# Nanobody variants against Darcynin

Target, Darcynin: MTTSVKPIQIELTIFMLVKTMPEWLSFPIDERFRLLREYLEPILKKHAEHVSLRFYDIEFYSARVTDLWMWEASSHHAYELLVEDLRETPFWDRYFAIVEILPGVENAYAKNYDRVALQAS

Starting nanobody, numbered sequentially along the chain: EVQLLESGGGEVQPGGSLRLSCAASGFTLSSYTMSWYRQAPGKQREWVSYITASGKADYAESVKGRFTISRDNAKNTLYLQMSSLRAEDTAVYYCARGFWLRGLFRLVWGQGTLVTVKP

All structures and effects on binding described here are predicted by computation, and none has been measured.

## Trial 1: M34W and Y50M

Together, M34W in CDR1 and Y50M in CDR2 are predicted to diminish binding. In the starting design, Met34 only grazes target Lys45, while Tyr50 rests against target Pro42. The variant cannot be placed reliably on the target. Losing an aromatic ring against proline or adding bulk at 34 could be responsible. The starting design remains the incumbent.

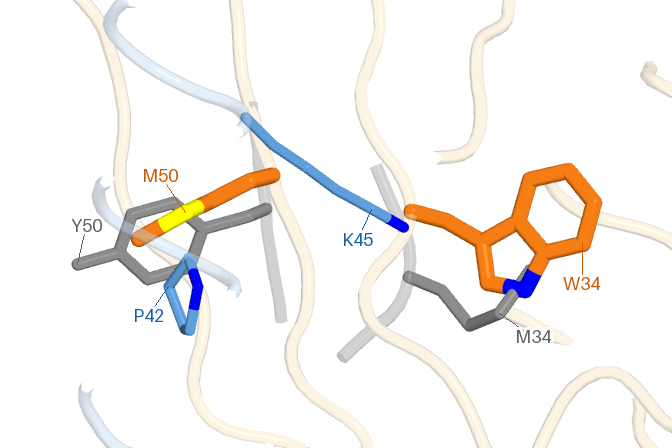
Y50M and M34W near target Pro42 and Lys45, with old side chains in gray, new ones in orange and target residues in blue. In every panel, a dashed line is a polar contact in that particular model; the text follows the consensus of the predictions, so the two can differ.

## Trial 2: T33D

The CDR1 change T33D comes out behind in the prediction and is dropped. Thr33 hydrogen-bonds to the backbone of target Arg37, lies against Pro42 and Lys45, and bonds to that lysine through its own backbone. The new contacts are uncertain, but a charged aspartate lacking threonine's methyl group may suit this close fit poorly.

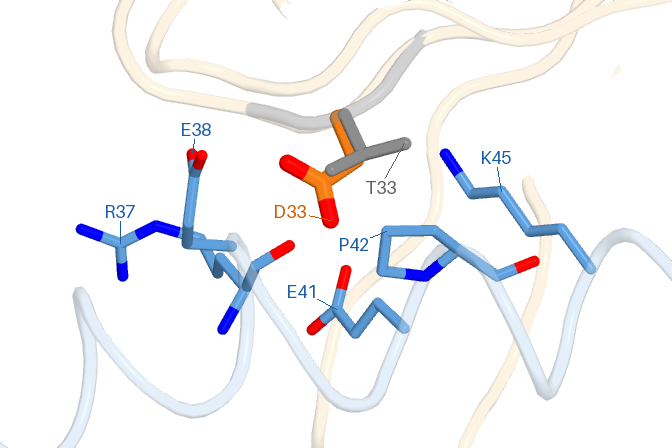
T33D laid onto the incumbent's pose, with target Arg37, Glu38, Glu41, Pro42 and Lys45.

## Trial 3: Y50F and R97D

With Y50F in CDR2 and R97D in CDR3, the nanobody scores below the incumbent, which stays. Phenylalanine keeps the ring that meets target Pro42 but lacks the hydroxyl. Aspartate reverses the charge of a residue only marginally in contact with target Lys45. The modelled complex is unreliable, and neither change can be singled out.

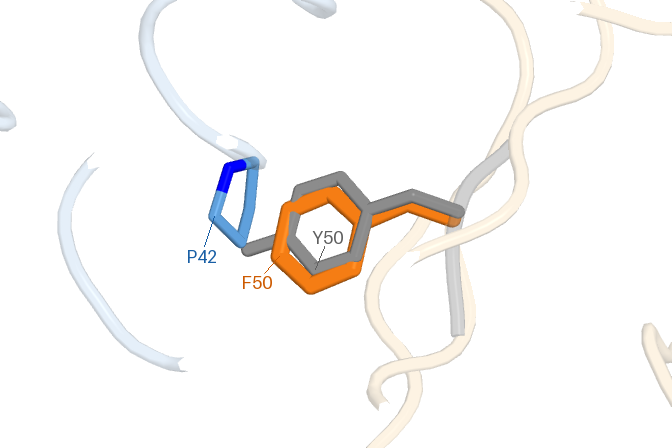
Y50F beside target Pro42.

## Trial 4: L101E

L101E, in CDR3, is predicted to boost binding greatly, and the variant becomes the incumbent. Like the leucine before it, Glu101 only brushes target Arg54. Elsewhere, the backbone of binder Ala96 gains a hydrogen bond to target Lys45. The direct contacts at 101 do not explain so large a gain. Possibly the negative charge eases repulsion between neighboring binder Arg102 and target Arg54, or favors a better loop shape.

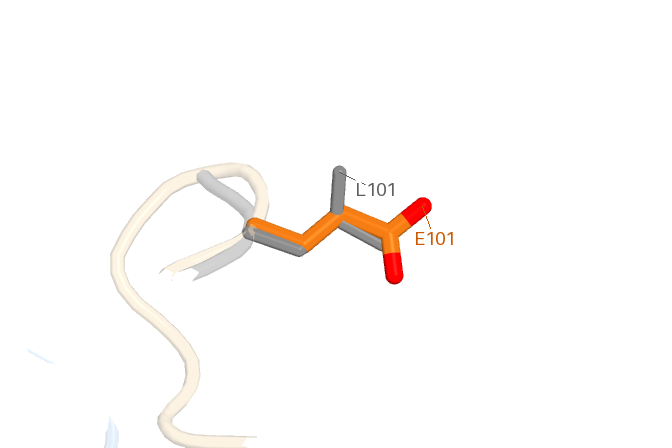
L101E, with no target residue close enough to be drawn.

## Trial 5: T33I and L104D

Combining T33I in CDR1 with L104D in CDR3 gives what is expected to be a much weaker binder, so neither is kept. Isoleucine lacks the hydroxyl that links Thr33 to the backbone of target Arg37. Aspartate could attract target Arg54, but gives up the nonpolar surface Leu104 lays against it. No dependable structure shows which loss matters.

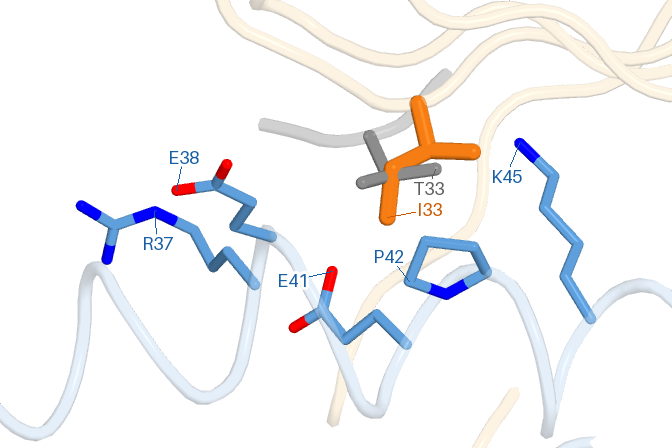
T33I among target Arg37, Glu38, Glu41, Pro42 and Lys45.

## Trial 6: F105G

F105G, in CDR3, scores far below the incumbent and is discarded. Phe105 nestles against Glu41, Leu44 and Lys45 on a target helix, while its backbone hydrogen-bonds to that of Leu53 on a target strand. The glycine variant has no clear binding position. Removing the ring probably leaves a gap against the helix and loosens the backbone pairing.

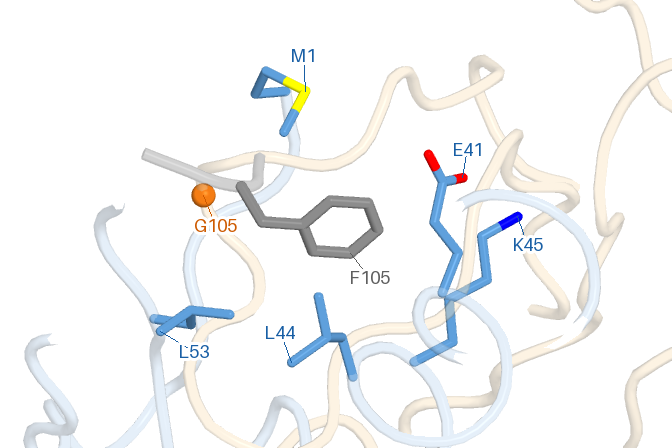
F105G overlaid on the incumbent's pose, with target Met1, Glu41, Leu44, Lys45 and Leu53.

## Trial 7: Y50H and R102Y

The prediction puts Y50H in CDR2 plus R102Y in CDR3 far behind, and the incumbent stands. Histidine offers target Pro42 a smaller, more polar ring. Arg102 bonds through its backbone to target Arg54, despite their like charges. Tyrosine would remove that repulsion, but any such relief does not rescue this pair, whose contacts remain unresolved.

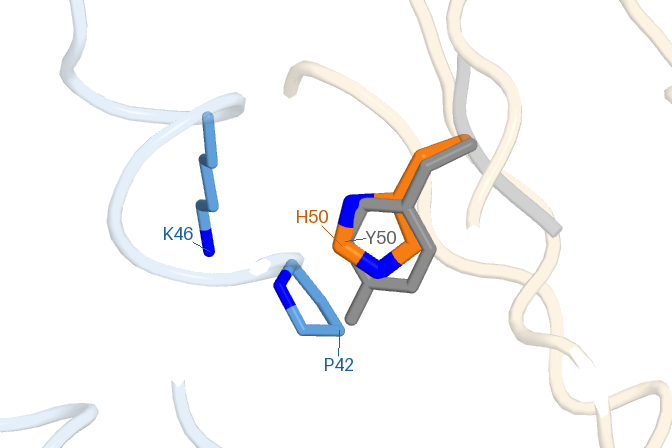
Y50H near target Pro42 and Lys46.

## Trial 8: F99R and R102Y

Two CDR3 changes, F99R and R102Y, are predicted to diminish binding sharply and are not adopted. Phe99 has no lasting contact with the target, Arg102 has its backbone bond to target Arg54, and the variant's placement is doubtful. A disturbed loop shape is plausible. R102Y appears in two large losses, but each has a second change that could be the cause.

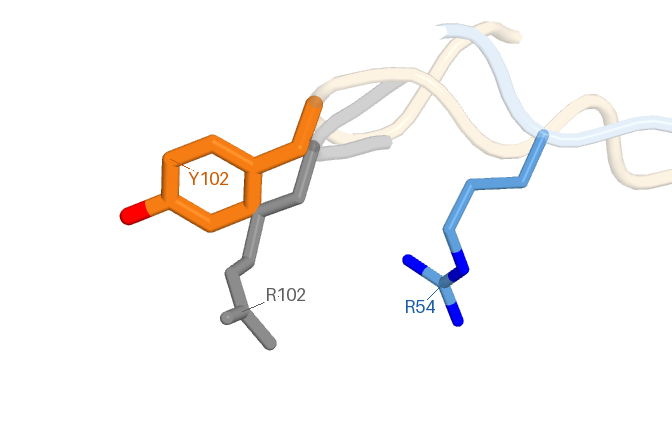
R102Y beside target Arg54.

## Trial 9: S31E and R106Q

S31E in CDR1 and R106Q in CDR3 come out ahead in the prediction, and both join L101E in the incumbent. Glu31 preserves serine's backbone hydrogen bond to target Arg37. Gln106 lightly touches target Val5, whereas arginine had no consistent partner. These contacts explain little. Both changes lower the binder's net charge, which may suit a target patch bearing Arg37, Lys45 and Arg54.

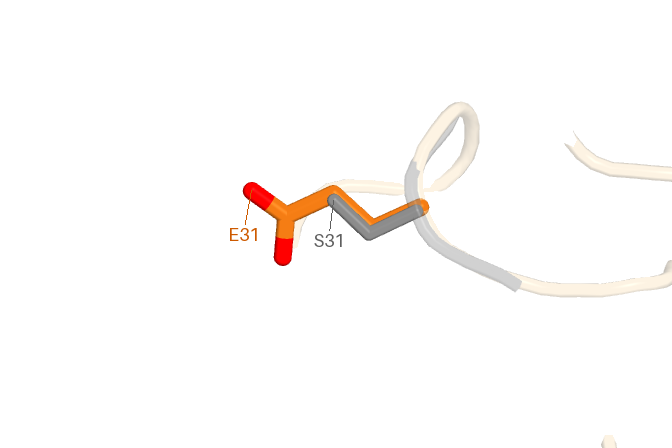
S31E, with no target residue near enough to appear.

## Trial 10: T33Y and S35W

The CDR1 pair T33Y and S35W scores far below the new incumbent and is set aside. Thr33 fits among target Arg37, Pro42 and Lys45, and Ser35 just reaches the same lysine. Two large aromatic groups would probably crowd this helix, although the model gives no trustworthy arrangement for them.

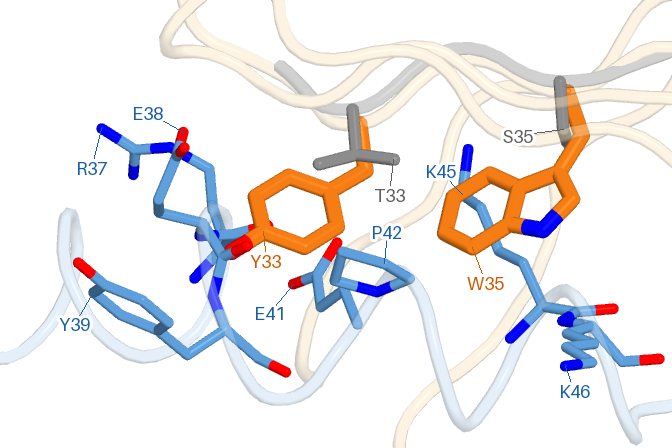
T33Y and S35W laid onto the incumbent's pose, with target residues including Arg37, Glu41, Pro42 and Lys45.

## Trial 11: G98A

G98A, in CDR3, is expected to make a much weaker binder, so glycine stays. Gly98 skims target Glu41 and Lys45, and with alanine the complex is no longer well defined. There may be no room for even a methyl group, or the loop may need backbone angles that only glycine adopts easily.

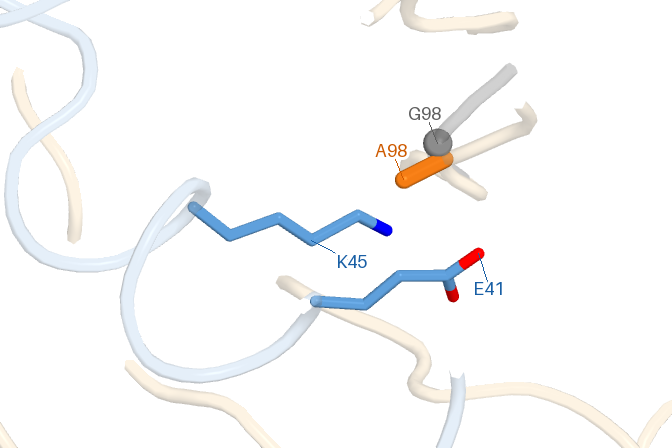
G98A near target Glu41 and Lys45.

## Trial 12: S35F

On its own, S35F in CDR1 falls far behind in the prediction and is dropped. Ser35 makes only faint contact with target Lys45, and the phenylalanine's contacts cannot be assigned. A faint contact need not mean spare room: the ring may intrude where the lysine meets the nanobody.

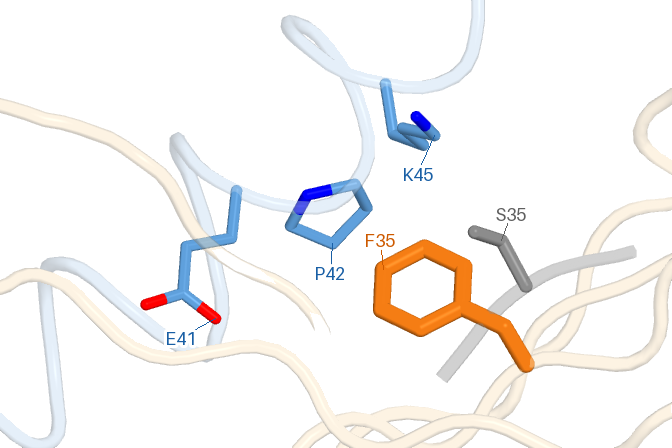
S35F with target Glu41, Pro42 and Lys45.

## Trial 13: S35T

S35T scores below the incumbent, and Ser35 is retained. Threonine presses more closely on target Lys45 than serine does, but binder Ala96 loses its backbone hydrogen bond to that lysine, and binder Ala53 loses its own to target Glu38. The extra methyl group seems to shift the fit. Taken with S35F, this suggests that the cost grows with side-chain size.

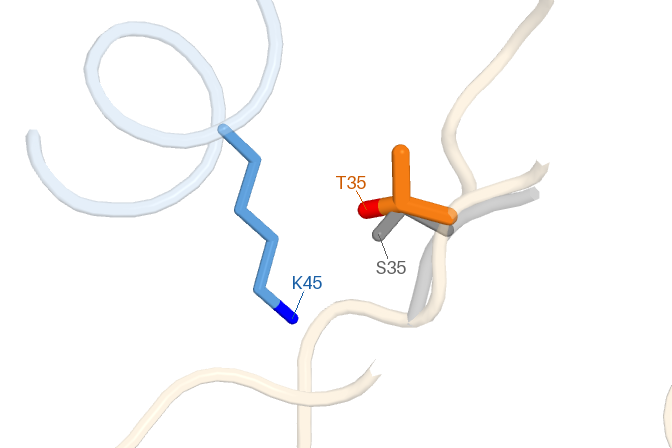
S35T beside target Lys45.

## Trial 14: E101G

The CDR3 change E101G is predicted to diminish binding greatly, so Glu101 stays. The glutamate has only a glancing contact with target Arg54, yet the glycine variant finds no convincing orientation. Since both leucine and glycine fare much worse here, glutamate may contribute through its charge or its influence on the loop. Glycine could also add unwanted flexibility.

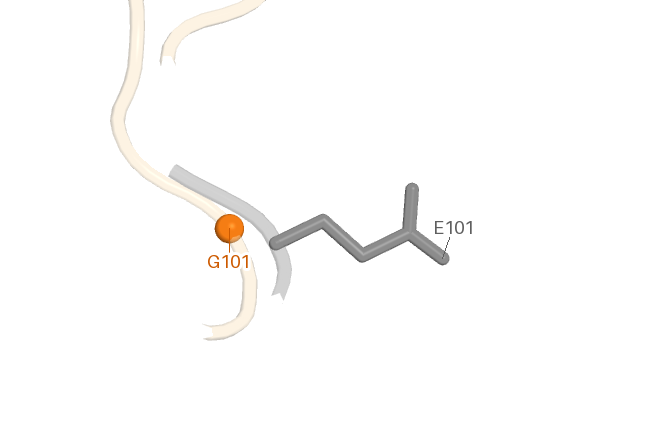
E101G, with no target residue within drawing distance.

## Trial 15: G103I and F105W

A variant carrying G103I and F105W in CDR3 comes out far behind in the prediction and is not kept. Gly103 and Phe105 pair backbone to backbone with target Phe55 and Leu53, respectively. Branched isoleucine could distort that pairing, and tryptophan could overfill the space by target Leu44. With two changes and uncertain geometry, both explanations remain open.

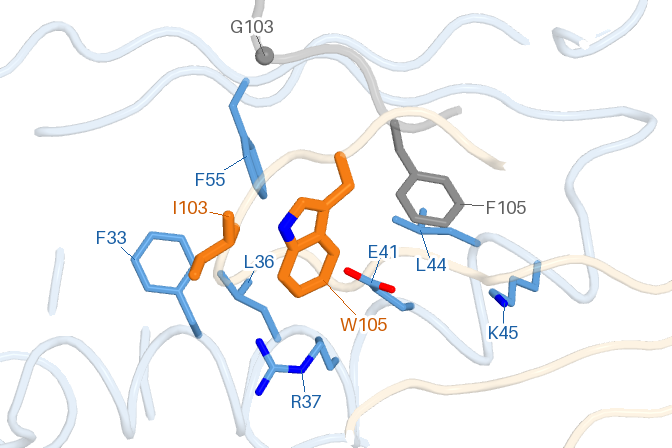
G103I and F105W overlaid on the incumbent's pose, with target residues including Glu41, Leu44, Lys45 and Phe55.

## Trial 16: S54H and G98L

S54H in CDR2 with G98L in CDR3 is expected to give a far weaker binder, leaving the incumbent in place. Ser54 hydrogen-bonds to target Glu38 through both backbone and side chain, and Gly98 lies at the edge of target Glu41 and Lys45. The new contacts are undetermined. G98A suggests that leucine alone could account for the loss, so little can be concluded about histidine.

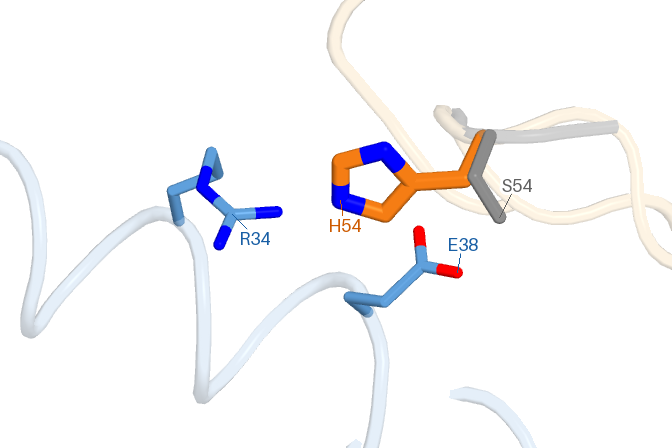
S54H laid onto the incumbent's pose, near target Arg34 and Glu38.

## Trial 17: Y32W and A53P

Y32W in CDR1 and A53P in CDR2 are predicted to boost binding, and both enter the incumbent. Trp32 lies against target Arg37, as tyrosine did. Pro53 trades alanine's backbone hydrogen bond to target Glu38 for close contact with Arg37 and Glu38. Elsewhere, binder Ser35 gains a hydrogen bond to target Lys45, and binder Gln106 now touches and hydrogen-bonds to target Ser4. A broader ring against arginine or a stiffer CDR2 could help, but their shares cannot be separated.

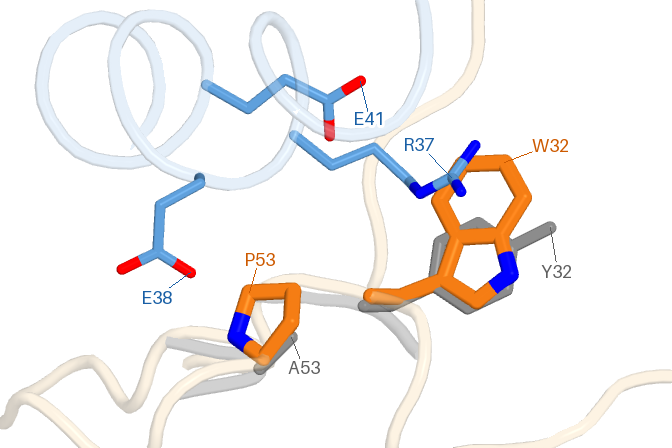
Y32W and A53P with target Arg37, Glu38 and Glu41.

## Trial 18: F99N

F99N, in CDR3, scores about level with the incumbent and is not carried forward. Neither phenylalanine nor asparagine keeps a stable contact with the target. Binder Gln106 loses its hydrogen bond and close contact with target Ser4, which suggests that neither that interaction nor the ring at 99 contributes much.

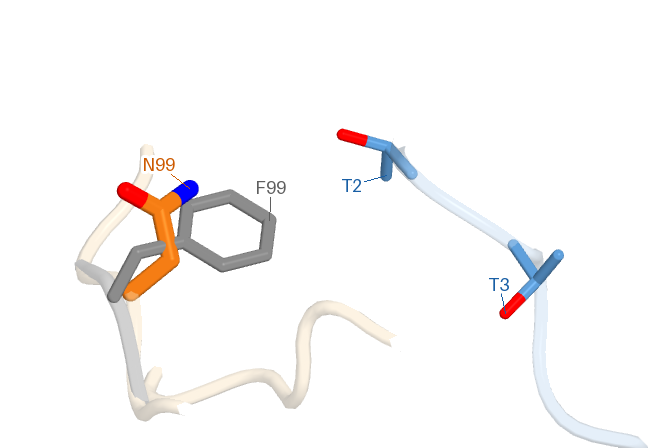
F99N with target Thr2 and Thr3.

## Trial 19: F105R and Q106L

The CDR3 changes F105R and Q106L together score far below the incumbent and are discarded. Arginine puts a flexible, charged group where Phe105 meets target Glu41, Leu44 and Lys45, and leucine cannot reproduce the Gln106 hydrogen bond to target Ser4. How the variant would sit is unclear. The ring is the likelier loss, given the cost of F105G and the tolerated loss of the Ser4 contact with F99N.

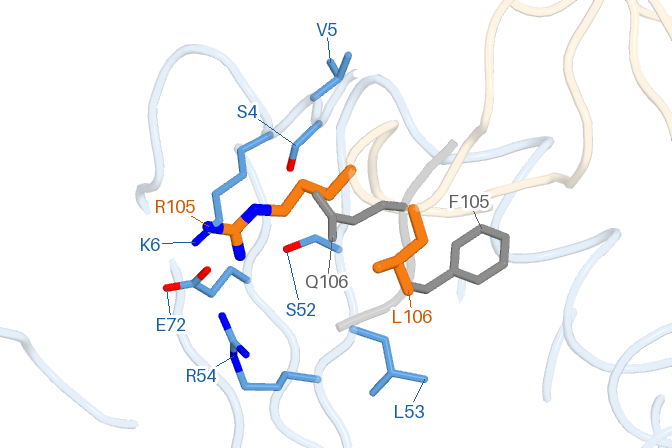
F105R and Q106L overlaid on the incumbent's pose, with target residues including Ser4, Val5, Leu53 and Arg54.

## The resulting design

The best design overall comes from trial 17 and carries S31E, Y32W, A53P, L101E and R106Q. It is expected to be a much stronger binder than the starting nanobody, and its interface is modelled with confidence.

Final sequence: EVQLLESGGGEVQPGGSLRLSCAASGFTLSEWTMSWYRQAPGKQREWVSYITPSGKADYAESVKGRFTISRDNAKNTLYLQMSSLRAEDTAVYYCARGFWERGLFQLVWGQGTLVTVKP

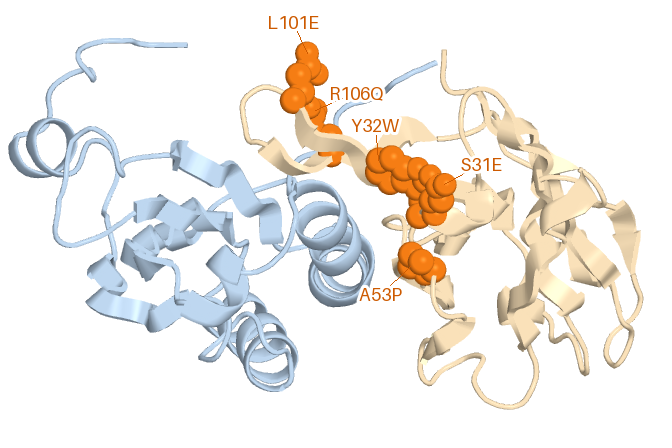
The whole final complex, with the target in pale blue, the binder in pale orange and side chains that differ from the start as orange spheres.

## What Darcynin wants from a binder

The predictions favor a close fit around the target helix running through Arg37 to Lys46. Target Lys45 is central, forming hydrogen bonds with binder Thr33, Ser35, Tyr37 and Ala96. Small residues fare best around it: threonine at 33, serine at 35 and glycine at 98. Even one extra methyl group at 35 or 98 lowers predicted binding. Along the same helix, binder Trp32 and Pro53 are favored as a pair against target Arg37, the hydroxyls of binder Thr52 and Ser54 engage target Glu38, and binder Tyr50 covers target Pro42. Framework Arg45 adds a salt bridge to target Glu49, though no trial tests it.

In CDR3, the modelled interface relies on the aromatic rings of Trp100 and Phe105 near target Leu44, and on backbone pairing from Gly103 and Phe105 to the target strand. Glutamate at 101 brings the largest predicted gain despite minimal direct contact, and the joint gain from Glu31 and Gln106 is consistent with a preference for less positive charge at the rim. That preference does not extend everywhere, since variants with aspartate at 33, 97 or 104 all fall behind, the latter two alongside other changes. Overall, the predictions favor keeping Glu101 and the Phe105 ring, and avoiding added bulk or charge where the binder closes around target Lys45.